Our target is an LprI-like N-terminal domain from Enterobacterales: MKLFSVLSFFIILISASDKDKKNTNEIIEKCMNIKYSPDVIDCMMKKEKETKKAYNKEFEAYLKSELNQDEISRDKESFTKLAREAKEGWDLYSENECLAEAASYEKNNDGYNATYNICLIEKNTQRINYYKEHKH

Our starting binder is a 79-residue minibinder: SEEKRRELKERLEELIEKFEEIIERIENGDDKADIKREARKRARELAKLIDEMKEEGVEDEVLYIAYILLILFIRVIRM

Predicted structure:
């Protein structure tokens, strides 16, 4: 039977309507095109790490951009403190929520790991898009 | 055993059929929460099947299909 024809149509049908889900799906599709099963699983873990690095880099760029704006120069110390505290809160929230979603699987099975990493890829992508959209 | 590996492949085919049913429900506009609940159930069953297929030495071509199906169930859950 033609499993791959069904899978191809499904990819088209579930294209996310919002930017965050669309970007996440594009990243995951790159892993799905690796035709060696151990590399598919490893790819998702690597993509989570890559998007985490991009997220951290985009935060620092956002922070630098906001601090260089003359219009918001009056309380740069408070902005920096609160922005970093918000990021720390997001990191804790994201970790706990994605682990909770994965908890329905046996710990460290492939369902656990795929759910955890896909969840975090989406969380990382959400913040990347947020920082890009809120730069001045 | 070869008989066990054949049994595991048949279970994978059944999960593929369940995914095809989910696609039909999405196209029919069925309730999103109900579809996601079904997808979560099947994804859990598939994760256990993947463990069994790895233990029984099922070939990589089959395991790859199982991983792709798992990812597709997860995308439905997160749709």

The site is mostly helical. The binder's third helix lies across the target's Met32, Ile41, Ala114 and Ile118, reaching its acidic Glu101 and Glu122, while the second helix faces the target's Tyr105 and Asp110. All structures here are computed, and every effect on binding is a prediction drawn from them. We compare each mutant with the parent, the best binder so far.

We begin with aspartate 51 to histidine and valine 76 to tyrosine. Asp51 sits near the target's like-charged Glu106 and Asp110; Val76 has no stable partner. The pair is predicted to be deleterious. Tyr76 reaches the target's Leu13 and Phe9 backbone, and His51 removes the repulsion, so the contacts leave this unexplained.

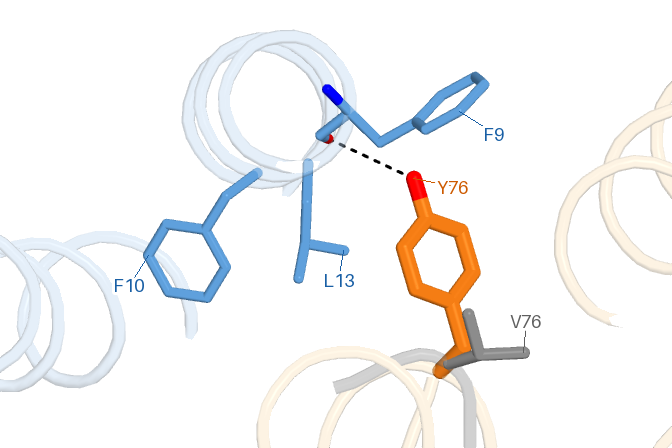
Valine 76 to tyrosine, old side chain gray and new orange, with the target's Phe9, Phe10 and Leu13 in blue. The close-ups each come from a single predicted structure, whose polar contacts are dashed; some don't hold up in repeat predictions, and the text doesn't count them.

Next come arginine 44 to glutamine and leucine 70 to glycine. Arg44 rests on the target's Ser104 and Tyr105, Leu70 on its Asp110 and Gly111. The predicted effect is strongly deleterious. Those contacts all but vanish and the binder shifts. Glycine probably leaves a hollow and loosens the helix, though either swap could contribute.

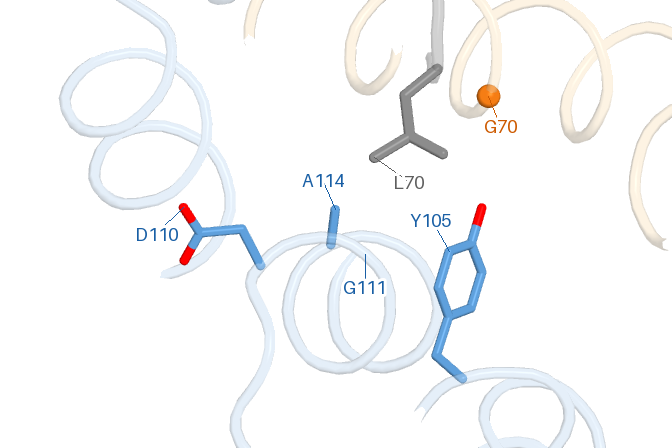
Leucine 70 to glycine, with target Tyr105, Asp110, Gly111 and Ala114.

Now take arginine 44 to alanine, again beside the target's Tyr105, with isoleucine 68 to serine, over its Met32. This mutant is also predicted to be strongly deleterious. Both smaller side chains only graze their partners, suggesting too little nonpolar surface is covered.

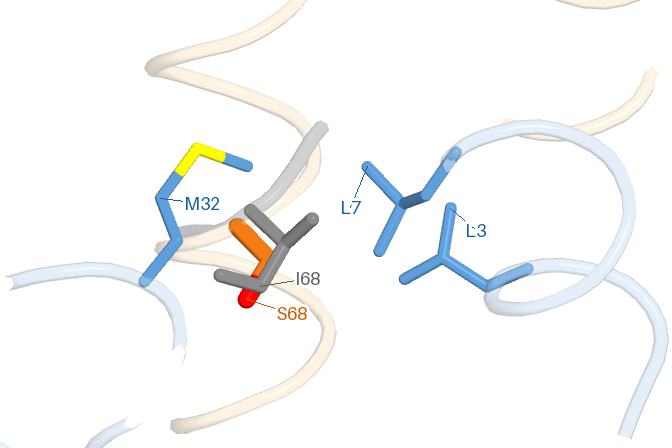
Isoleucine 68 to serine, with target Leu3, Leu7 and Met32.

What about alanine 43 to histidine and arginine 75 to glutamine? Ala43 brushes the target's Tyr105, and Arg75 hydrogen-bonds to its Asn25. The prediction is strongly deleterious. Yet Gln75 keeps that bond and His43 adds one to Tyr105. Lost charge or added bulk might matter, but the contacts don't say.

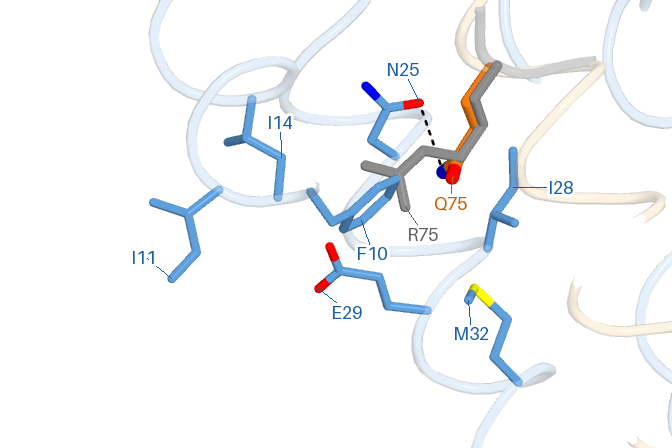
Arginine 75 to glutamine, with target Phe10, Asn25, Glu29 and neighbors.

In the first helix, we try isoleucine 16 to valine and phenylalanine 19 to tyrosine, neither in steady contact with the target. Together they are predicted to be beneficial, and this becomes the parent. Val16 meets the target's Val6, Tyr19 skims Phe9 and Ile12, and other binder residues reach Leu3 and Ile14. The helix seems to settle against the target's hydrophobic N-terminal stretch.

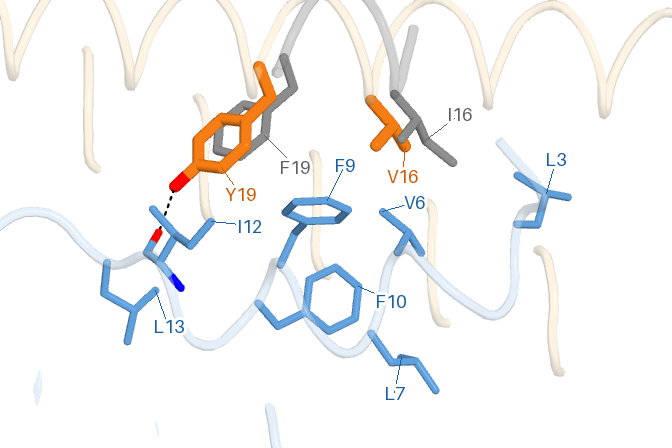
Isoleucine 16 to valine and phenylalanine 19 to tyrosine, with target Val6, Phe9, Ile12 and neighbors.

Then we have isoleucine 23 to methionine and arginine 40 to leucine. Ile23 touches the target's Ile14, while Arg40 has no regular partner. This pair is predicted to be beneficial, so we carry both swaps forward. Met23 stays on Ile14, Leu40 lies against the target's Ser104 and Tyr105, and the binder's Arg44 bonds to the Ser104 backbone. Nonpolar cover for the tyrosine ring plausibly helps, though neither swap is tested alone.

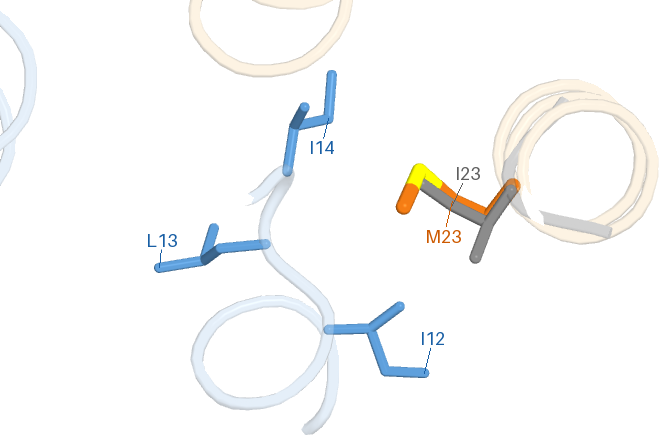
Isoleucine 23 to methionine, with target Ile12, Leu13 and Ile14.

Consider isoleucine 26 to valine and alanine 43 to serine, which sit on the target's Ile14 and Tyr105 respectively. The mutant is predicted to be neutral, and the parent stays. Val26 loses its contact while Ser43 adds a hydrogen bond to Tyr105; these may be minor, or may cancel.

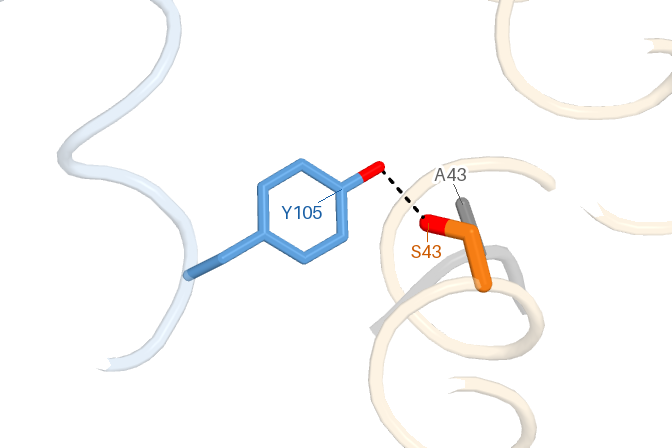
Alanine 43 to serine, with target Tyr105.

We turn to tyrosine 19 to arginine and lysine 48 to isoleucine. Tyr19 leans on the target's Phe9, and Lys48 grazes its Glu106. Again the prediction is neutral. Arg19 hardly reaches Phe9 and Ile48 finds no partner, so neither original contact looks essential.

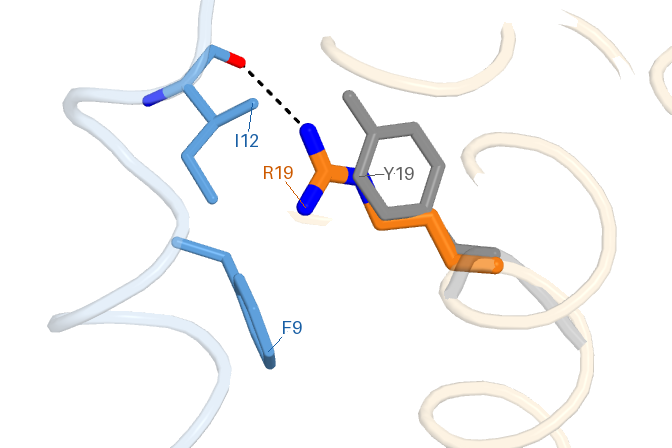
Tyrosine 19 to arginine, with target Phe9 and Ile12.

In the third helix come aspartate 60 to proline and isoleucine 74 to phenylalanine. Asp60 touches the target's Pro38; Ile74 nestles against its Ala114 and Ile118. These swaps are predicted to be strongly deleterious, and no reliable binding arrangement emerges. The ring may not fit, or proline may disturb the start of the helix.

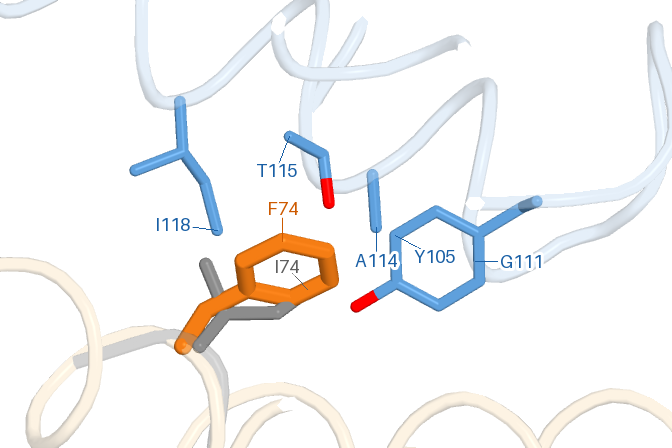
Isoleucine 74 to phenylalanine, overlaid on the parent's pose, with target Ala114, Ile118 and neighbors.

Our next mutant combines tyrosine 19 to phenylalanine, on the target's Phe9, with leucine 70 to asparagine, on its Asp110 and Gly111. It is predicted to be strongly deleterious. The binder's Phe19 keeps its partner, but Asn70 makes only glancing contact. Since position 19 tolerates arginine, losing the nonpolar leucine is the likelier cause.

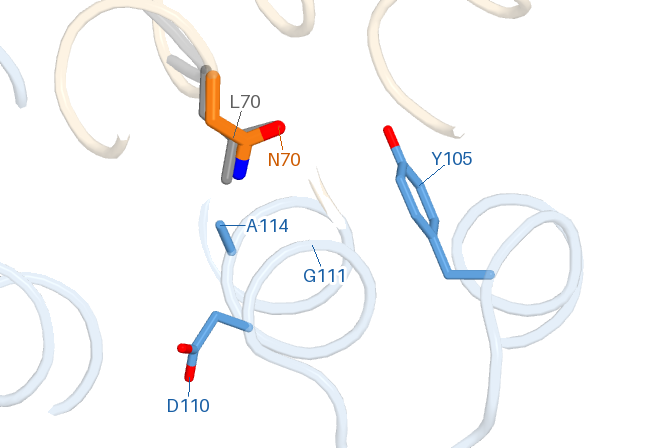
Leucine 70 to asparagine, with target Tyr105, Asp110, Gly111 and Ala114.

Now we pair glutamate 17 to aspartate with isoleucine 26 to tyrosine. Glu17 has no lasting contact, and Ile26 touches the target's Ile14. The predicted effect is neutral. Tyr26 keeps that contact and Asp17 forms a salt bridge with the target's Lys2, perhaps too exposed to matter.

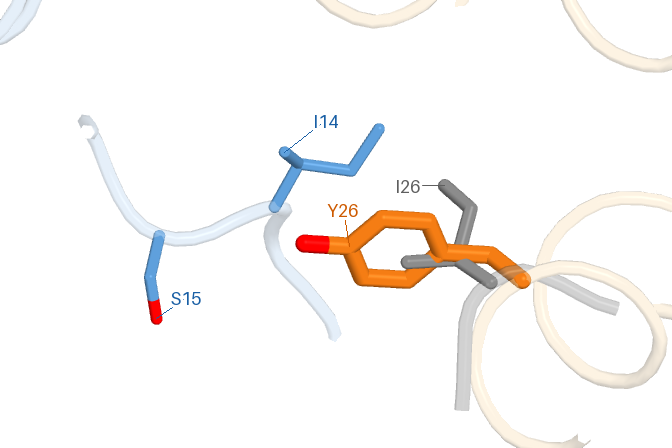
Isoleucine 26 to tyrosine, with target Ile14 and Ser15.

Look at isoleucine 65 to alanine and arginine 78 to valine. Ile65 covers the target's Leu3 and Val6; Arg78 touches its Cys119 and forms salt bridges with Glu101 and Glu122. A strongly deleterious effect is predicted. Ala65 keeps only Val6, and valine cannot pair with the acids. Both losses probably count.

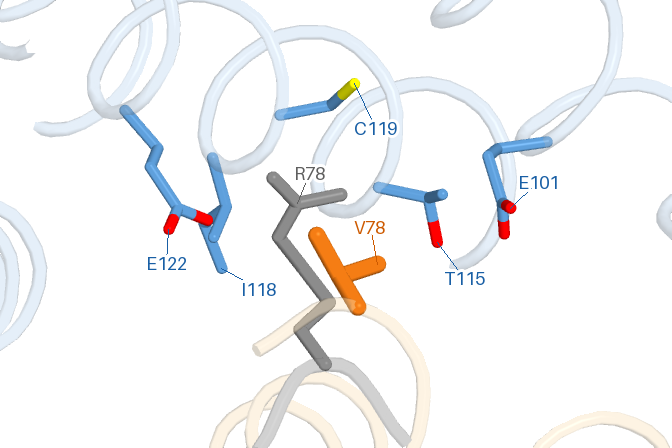
Arginine 78 to valine, with target Glu101, Cys119, Glu122 and neighbors.

Back in the first helix, we try lysine 9 to glutamine and glutamate 17 to aspartate. Lys9 just brushes the target's Leu3, and Glu17 is unengaged. This is predicted to be neutral. Gln9 settles onto Leu3 and Asp17 again pairs with the target's Lys2, so such peripheral contacts apparently add little.

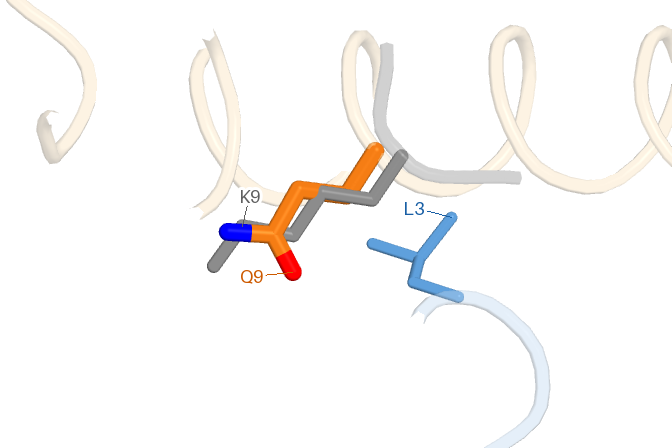
Lysine 9 to glutamine, with target Leu3.

Next are glutamate 13 to aspartate, on the target's Leu3, and alanine 47 to leucine, on its Tyr105. The mutant is predicted to be strongly deleterious. Asp13 adds the target's Lys2 and Leu47 adds its Asp110 and Gly111, but the binder's Ala43 and Arg44 lose their packing on Tyr105. Leucine may be wedging the surfaces apart.

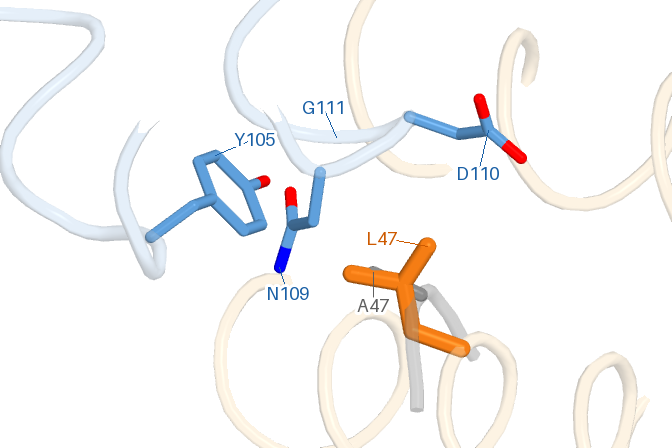
Alanine 47 to leucine, with target Tyr105, Asn109, Asp110 and Gly111.

Here we combine arginine 44 to glutamine with arginine 78 to valine. Arg44 holds the target's Ser104 backbone and Tyr105, while Arg78 bridges its Glu101 and Glu122. The prediction is deleterious. Gln44 preserves its contacts, but Val78 keeps only a backbone bond to the target's Lys21. That points to the missing salt bridges, though Arg44's charge could matter too.

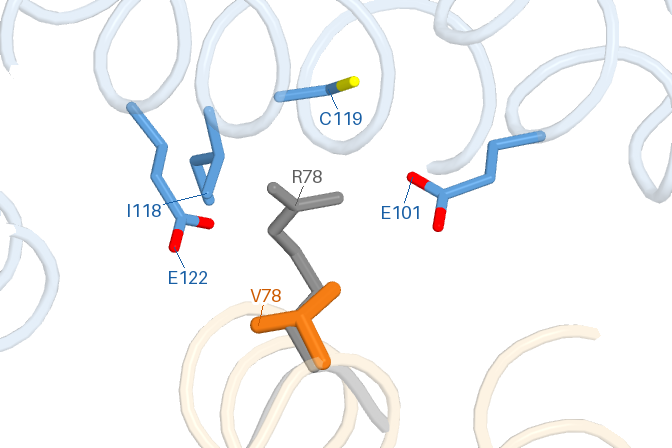
Arginine 78 to valine, with target Glu101, Ile118, Cys119 and Glu122.

Now take tyrosine 64 to histidine and leucine 70 to tyrosine. Tyr64 bonds to the target's Met32 backbone and touches its Ile34, Lys35, Ser37 and Val40; Leu70 covers its Asp110 and Gly111. Together these swaps are predicted to be strongly deleterious. His64 bonds to the Ile34 backbone instead and misses Val40. Tyr70 gains hydrogen bonds to the target's Tyr105, Gly111 and Thr115, but the binder's Leu40 loses its contacts, hinting at crowding.

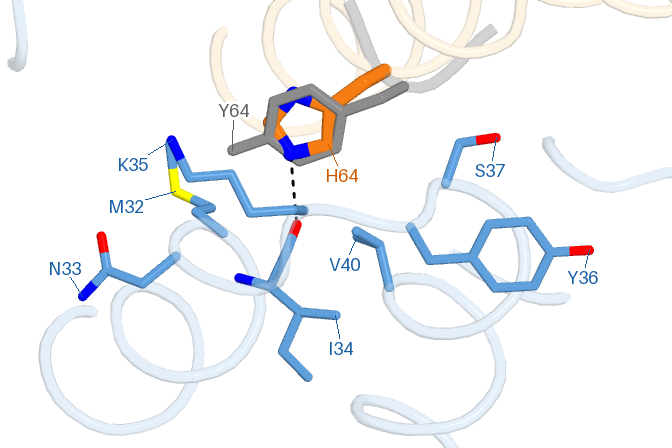
Tyrosine 64 to histidine, with target Met32 through Ser37 and Val40.

We also try glutamate 20 to arginine, on the target's Phe9, with tyrosine 64 to aspartate, beside its Met32 and Val40. The pair is predicted to be deleterious. Arg20 still touches Phe9, whereas Asp64 loses the hydrogen bond and only skims the target's loop. Like histidine, it seems too short to replace tyrosine.

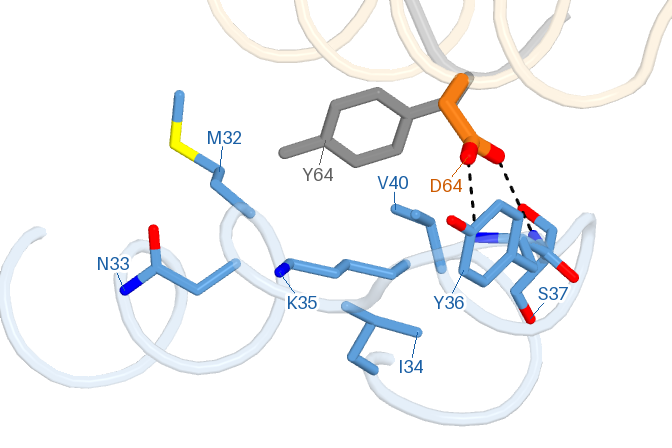
Tyrosine 64 to aspartate, with target Met32 through Ser37 and Val40.

That leaves our best design, with Val16, Tyr19, Met23 and Leu40, predicted to bind better than the start through a confidently modeled interface: SEEKRRELKERLEELVEKYEEIMERIENGDDKADIKREALKRARELAKLIDEMKEEGVEDEVLYIAYILLILFIRVIRM

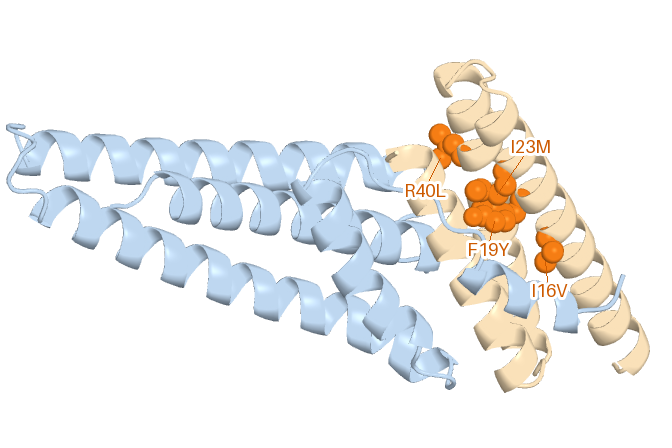
The whole complex, target pale blue and binder pale orange, with side chains changed from the start as orange spheres.

So what does this target want? With the caution that every swap comes paired, the predictions favor keeping the binder's third helix intact: tyrosine at 64 for reach and a backbone hydrogen bond, leucine at 70 against the target's Gly111, aliphatic side chains at 65, 68 and 74, and arginines at 75 and 78 facing the target's glutamates.

Around the target's Tyr105, they favor leucine at binder position 40, a long polar side chain at 44, and small residues at 43 and 47. Nonpolar residues at 16 and 23 suit the target's N-terminal stretch, while binder positions 9, 17, 19 and 26 look tolerant. The predictions argue against shrinking the central hydrophobic residues, adding bulk at 47, 70 or 74, and giving up Arg78's salt bridges. Extra contacts alone do not promise better predicted binding.